A binder for this site on a berberine/berberine-like domain-containing protein from Pentapetalae faces a mixed surface, where lysines, arginines and glutamates lie among aromatic and aliphatic side chains on helices and loops. The chemical problem is to decide where to pair charges and where to cover nonpolar surface. All structures and binding outcomes described here come from computation, and none is measured.

Target sequence: MDVVNSTTIGEKTVRTTFRALFLGDSERLLSITNASFPKLGLLRSDCIEMSWLESVLFWTDFPLGTPTDALLSRTPQSLVHLKRKSDYVQKPIPRDGLEGIWKKMIELQVPKLTFNPYGGKMWEIPATQRPFPHRAGNLWQIQYATNWNEGGQEEANYYIDLTRQLYSYMTPFVSKNPRQAFLNYRDLDLGINHNGKESYLEGRVYGIKYFQENFNRLVKIKTKVDPGNFFRNEQSIPTFPYRKK

Starting minibinder, 94 residues: MLEQFLAALAADPAFSSSVVSKIKAFVKEKGITELNLDTLSDLSGELFEAVEDDDEDGELSDDDIDDKIDDFLDSFLVQVKASGGSPELARLAP

Predicted complex (target, then binder):
Amino acid sequence: MDVVNSTTIGEKTVRTTFRALFLGDSERLLSITNASFPKLGLLRSDCIEMSWLESVLFWTDFPLGTPTDALLSRTPQSLVHLKRKSDYVQKPIPRDGLEGIWKKMIELQVPKLTFNPYGGKMWEIPATQRPFPHRAGNLWQIQYATNWNEGGQEEANYYIDLTRQLYSYMTPFVSKNPRQAFLNYRDLDLGINHNGKESYLEGRVYGIKYFQENFNRLVKIKTKVDPGNFFRNEQSIPTFPYRKK
Amino acid sequence: MLEQFLAALAADPAFSSSVVSKIKAFVKEKGITELNLDTLSDLSGELFEAVEDDDEDGELSDDDIDDKIDDFLDSFLVQVKASGGSPELARLAP
Repeated sequence: MDVVNSTTIGEKTVRTTFRALFLGDSERLLSITNASFPKLGLLRSDCIEMSWLESVLFWTDFPLGTPTDALLSRTPQSLVHLKRKSDYVQKPIPRDGLEGIWKKMIELQVPKLTFNPYGGKMWEIPATQRPFPHRAGNLWQIQYATNWNEGGQEEANYYIDLTRQLYSYMTPFVSKNPRQAFLNYRDLDLGINHNGKESYLEGRVYGIKYFQENFNRLVKIKTKVDPGNFFRNEQSIPTFPYRKK
Repeated sequence: MLEQFLAALAADPAFSSSVVSKIKAFVKEKGITELNLDTLSDLSGELFEAVEDDDEDGELSDDDIDDKIDDFLDSFLVQVKASGGSPELARLAP
């Protein structure tokens, strides 16, 4: 969901875009989707058939027709400033809640929300291999995405603050105790590890949000394989520092 | 908060009176008067040593002792969060 101009001059609205990758041809996708989701109004012109390698380019926002050897480049396609956050939705958001979210997004202008489904697959997919099971009780994963081109700390603080305001607004609609997060949408607001004597306690703040019940197991493994905490960053898995030298 | 920590420690059946006494002595020796991230880290380290020393037969592995401390911290921090006493410590709750 993102904020766009309305057909009325000077007004803003929220646009919702549905993106999917389907293993199969367009005819099968149209058949399944029009049977299960007729209000979506999927047309053949909304479908793009491509090879797997071409789909990697498409999913990473390369223009259609970009040569696949662009994936061999070690130079980033785009250099933008960004802030990411994440949440999990465990219960359906009521309509009045969604309307409030749309109003808040219009107020803030720039932050985008992406809802990734975690339960109730809408596609019939051959069960030859399943992804790693998502935690029970999560319906949606939310990505917060804010990008900007302006350099400087004041611009960064402005856009980061917009993202924090949306994140705060979403509080009643998302997981609690803990408010869960996804590691791939790294969010330093969850906590920073200074990798000193407090490293384990600092690590609990973000570690429980990212890994929940797996956090303690990861700390035990980390302590065995890297007891000196040589491999570390601002949100790395800490060691247990309690033990004698 | 420090008083609540010591009361919770004394009430927990996982820790002997010897362990509790060692922690209270450590608090007095170091002049600890408040509970924050820094002092909780020091107390957790001393708690590990106290439990290790109290394990006369060596039946507890280092992982077992870590688990006892984590279980206690989880229980205590849940109480802190529920009481609204310390925003800093409440963030550590599961």

The binder meets the target mainly through helices 3 and 4. Each design makes one mutation in the best design so far, and the mutation is carried forward only if it ranks better.

R91G removes a helix 5 arginine that only grazes target D189, L190, G191 and V205. The design ranks worse. The calculation cannot place it reliably on the target, so its contacts are unknown. Glycine may loosen the helix, whose next residue, L92, makes a backbone hydrogen bond with target R204.

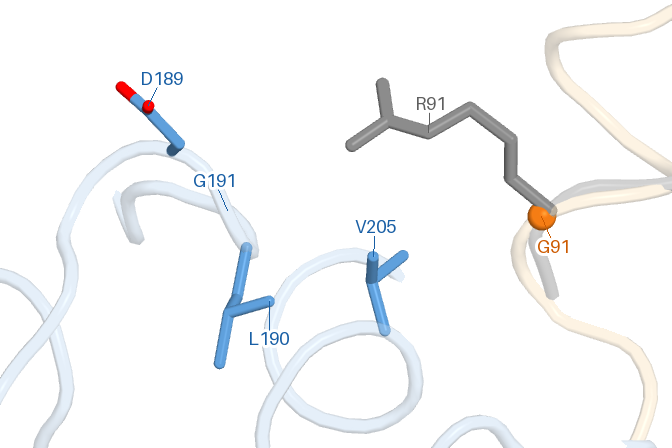
R91G, overlaid on the earlier pose near target D189, L190, G191 and V205, with the old residue gray, the new one orange and the target blue. Only one of the repeated predictions is pictured each time, with dashes for its possible hydrogen bonds; some don't hold up in repeat predictions, and the text doesn't count them.

D66M replaces a helix 4 aspartate that rests against target F240 and forms a salt bridge with R243. Predicted affinity increases, and this becomes the best design so far. Methionine reaches target K220, T223 and F240. Binder F48 and I69 also settle against F240 and binder D70 meets target N216, while some contacts with target Y242 and R243 disappear. A nonpolar cluster around F240 seems worth more than the lost charge pair.

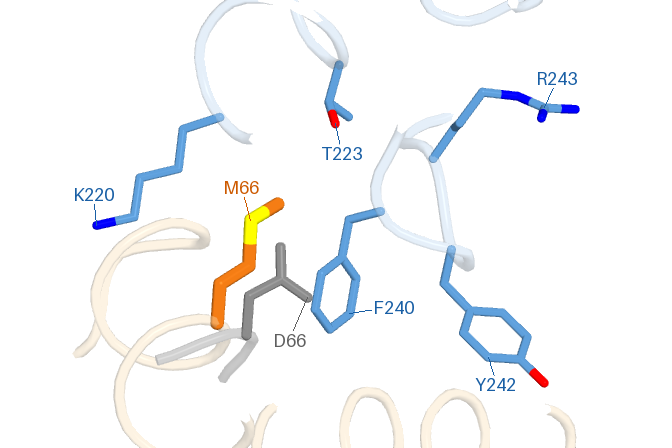
D66M with target K220, T223, F240, Y242 and R243.

D67E lengthens the neighboring acid, which pairs with target K220. The ranking is essentially unchanged, so D67 stays. Glutamate finds no lasting partner and several helix 3 contacts shift, suggesting that this salt bridge is dispensable here.

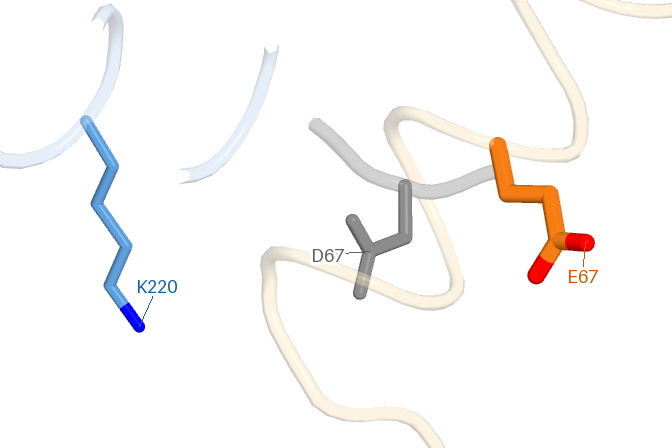
D67E beside target K220.

On helix 3, L37H exchanges a leucine that lies against target E198 and L201. The calculation strongly disfavors it. Histidine keeps the E198 contact but loses L201, and binder D70 leaves target N216. The polar ring may be a poor cover for L201, although the D67E design loses that contact without penalty, so this explanation is incomplete.

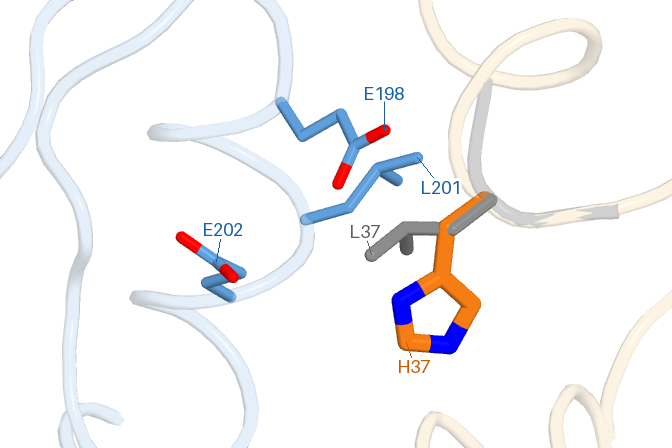
L37H with target E198, L201 and E202.

D42M replaces a helix 3 aspartate that both touches target K197 and pairs with its charge. This design is predicted to bind much more weakly. Methionine makes no persistent contact with the target, and the likely cost is the loss of the salt bridge with nothing in return.

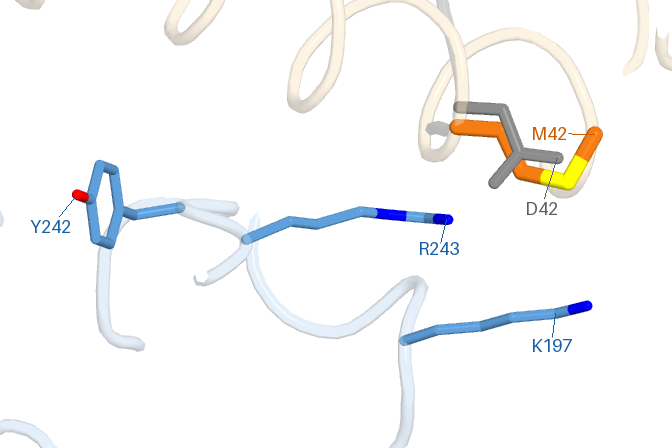
D42M with target K197, Y242 and R243.

L40I moves the branch point of a helix 3 side chain that sits against target L201. The mutation is predicted to impair binding. Isoleucine still touches L201, but binder S41 loses its contact with target E198. Branching next to the backbone may suit the helix or the local fit less well.

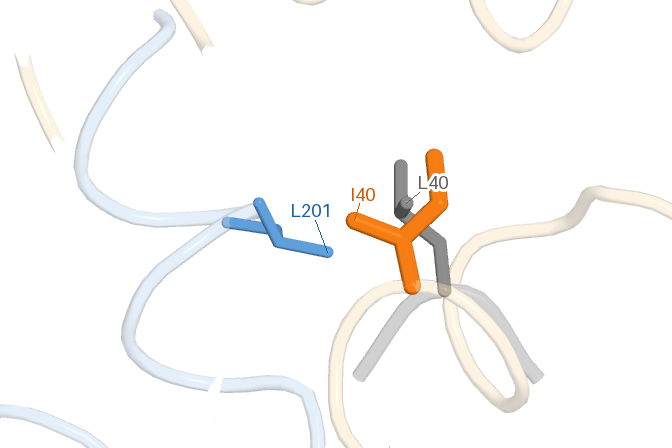
L40I beside target L201.

L73K puts a positive charge on helix 4, where leucine lightly brushes target Y200, L201 and R204. Predicted affinity decreases sharply. No reliable bound arrangement emerges, but a lysine would plausibly be ill suited both to the nonpolar neighbors and to the charge of R204. The best design so far still carries only D66M.

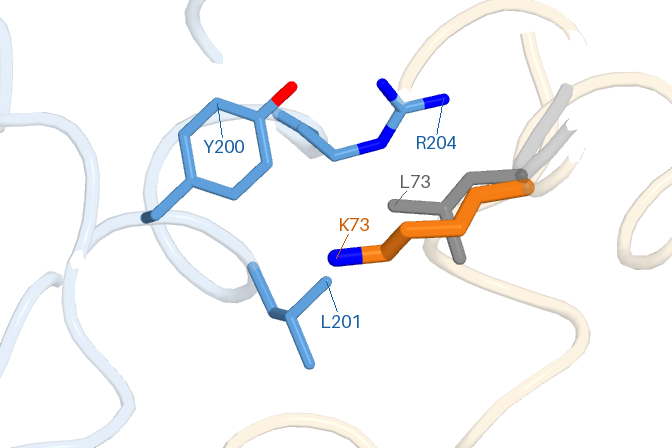
L73K, overlaid on the earlier pose near target Y200, L201 and R204.

S44L enlarges a helix 3 serine that has no consistent target contact in the best design so far. The calculation favors it, and it joins D66M. Leucine reaches target Y200, L201 and P241. Target R204 also gains a contact with binder L73 and a backbone hydrogen bond with binder L92. The larger nonpolar side chain probably fills space that serine leaves open.

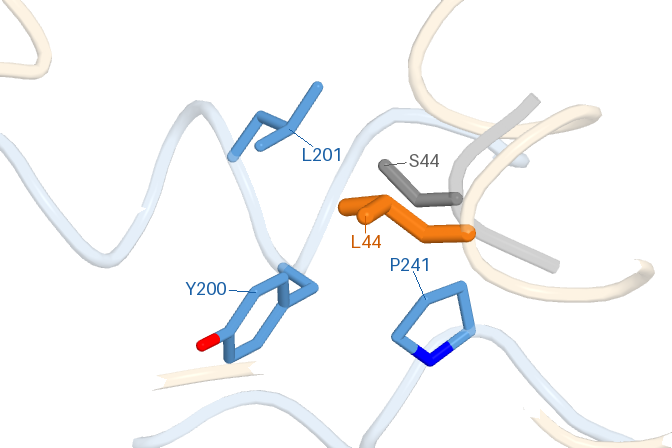
S44L with target Y200, L201 and P241.

D70F replaces a well-connected helix 4 aspartate, which hydrogen-bonds to target Y200, pairs with R204 and touches N216. The design is predicted to bind more tightly, making S44L/D66M/D70F the best design so far. The ring nestles among target Y200, N216, V219, K220 and F240, while binder D67 and L73 gain packing against K220 and Y200, respectively. Filling this largely nonpolar recess apparently outweighs the polar bonds given up.

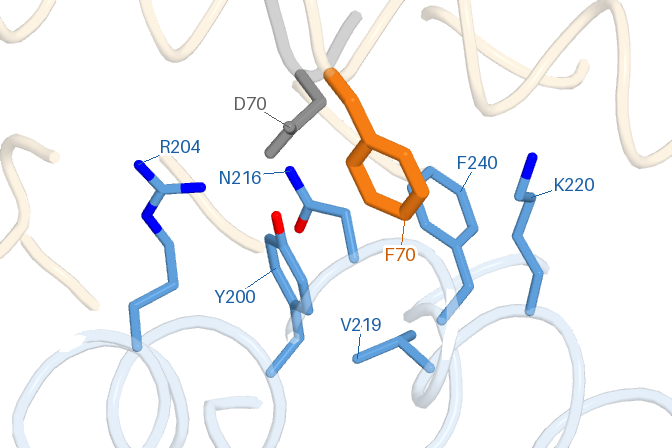
D70F with target Y200, R204, N216, V219, K220 and F240.

D67E is tried in this new background, where the aspartate both lies against target K220 and pairs with it. Predicted affinity holds about level, and D67 is retained. Glutamate keeps the salt bridge this time but not the packing, so its extra length appears to offer nothing.

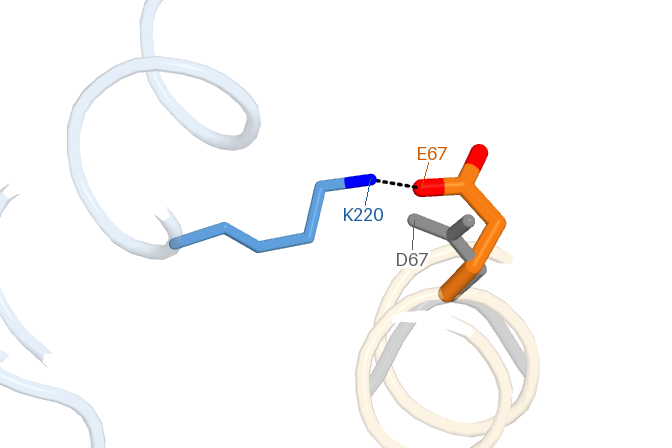
D67E and target K220.

K81A trims a helix 4 lysine that hydrogen-bonds to target N177. The design ranks about the same and is set aside. The bond disappears, while binder F26 meets target R243 and binder D62 hydrogen-bonds to target Y242. Either the N177 bond contributes little or the new contacts compensate.

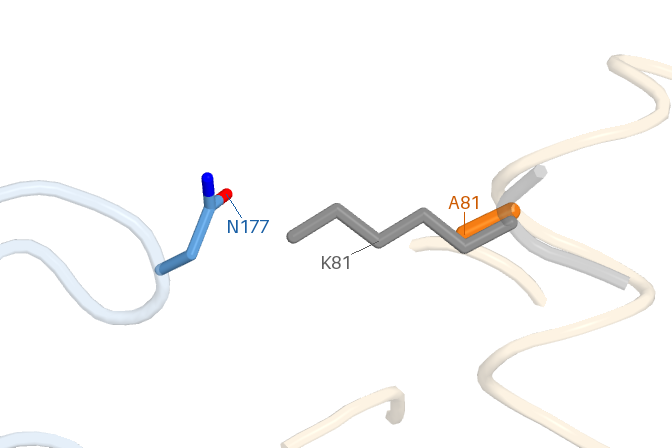
K81A beside target N177.

L37R puts a long, charged side chain in place of the leucine against target E198 and L201. The calculation shows no clear preference, so leucine stays. Arginine keeps both contacts and adds a salt bridge to E198, but the backbone hydrogen bond between binder D38 and E198 is lost. Its aliphatic stem may stand in for leucine while the polar changes cancel.

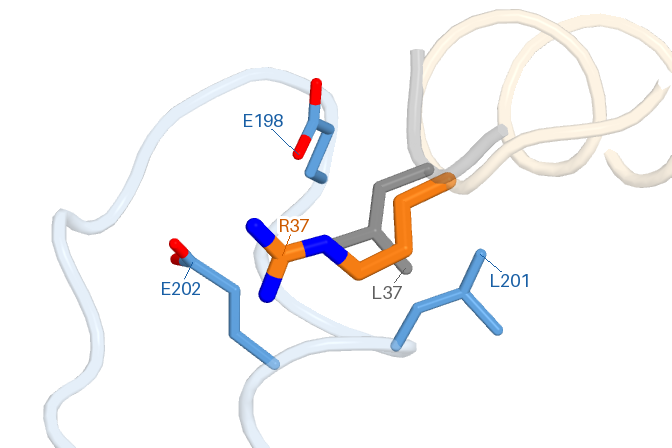
L37R with target E198, L201 and E202.

D53E extends a helix 3 acid that has no regular partner on the target. Predicted binding hardly changes, and the mutation is not kept. Glutamate finds no partner either, consistent with a position outside the working interface.

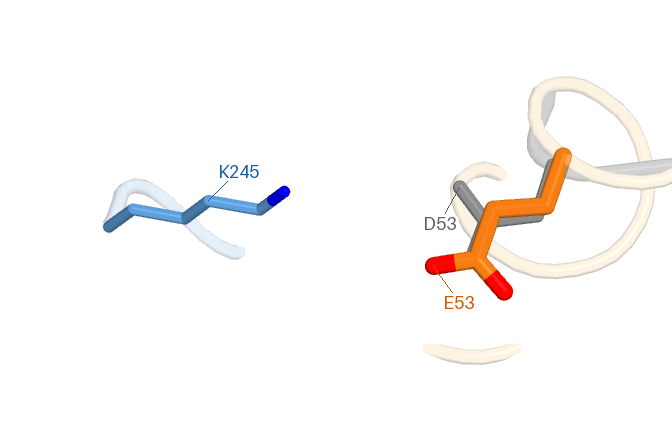
D53E with target K245.

E49I replaces a helix 3 glutamate in marginal contact with target R243. It ranks level with the best design so far, which stands. Isoleucine does lie against R243, but that packing may be too peripheral to matter, or may only offset a lost charge attraction.

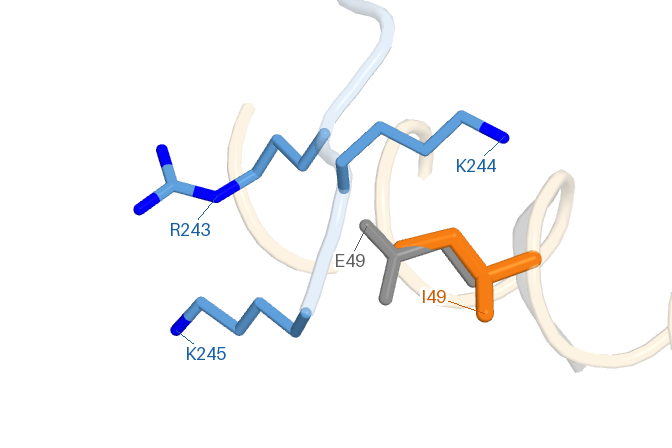
E49I with target R243, K244 and K245.

L37I swaps the leucine touching target E198 and L201 for its isomer. The mutation is neither favored nor disfavored and is not carried forward. Both contacts survive, which may explain the tolerance. Nearby, binder S41 shifts from target K197 to E198, binder D42 loses its packing against K197, and binder D38 loses its backbone hydrogen bond with E198.

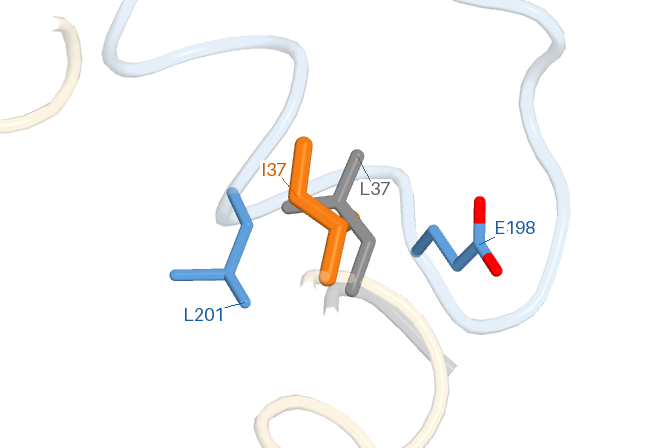
L37I with target E198 and L201.

L37Y introduces an aromatic ring where the same leucine meets target E198 and L201. Predicted affinity is about the same, and L37 remains. Tyrosine keeps both contacts and extends to target E202, while binder L44 loses touch with L201, perhaps an even trade. Arginine, isoleucine and tyrosine all reach L201 where histidine does not, although histidine is tested in an earlier background.

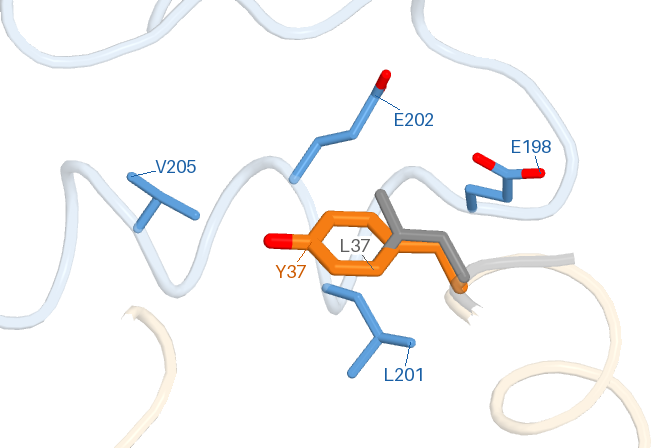
L37Y with target E198, L201, E202 and V205.

The best design overall is S44L/D66M/D70F, which ranks far better than the start and has a confidently predicted interface.

Final sequence: MLEQFLAALAADPAFSSSVVSKIKAFVKEKGITELNLDTLSDLLGELFEAVEDDDEDGELSDDDIMDKIFDFLDSFLVQVKASGGSPELARLAP

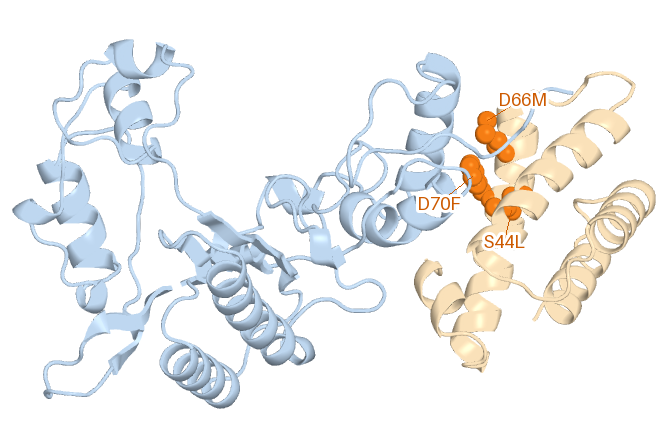
The whole final complex, with the target pale blue, the binder pale orange and the side chains of S44L/D66M/D70F as orange spheres.

For this target, the predictions favor a nonpolar center bordered by acids. The center is carried by binder L44 against target Y200 and L201, an aromatic ring at binder position 70 among target Y200, V219 and F240, and binder M66, F48 and I69 around F240. Leucine is preferred over isoleucine at binder position 40 and strongly over lysine at 73, while position 37 accepts varied side chains that reach target L201.

At the border, the predictions favor keeping binder D42 paired with target K197. Binder D38, D63 and D74 also form modelled salt bridges, with target K197, K224 and R204 respectively, though no mutation tests them. The mutations tried at binder positions 49, 53, 67 and 81 make little difference. The calculation argues most strongly against histidine at 37, lysine at 73 and trading the acid at 42 for methionine, and it also disfavors glycine at 91.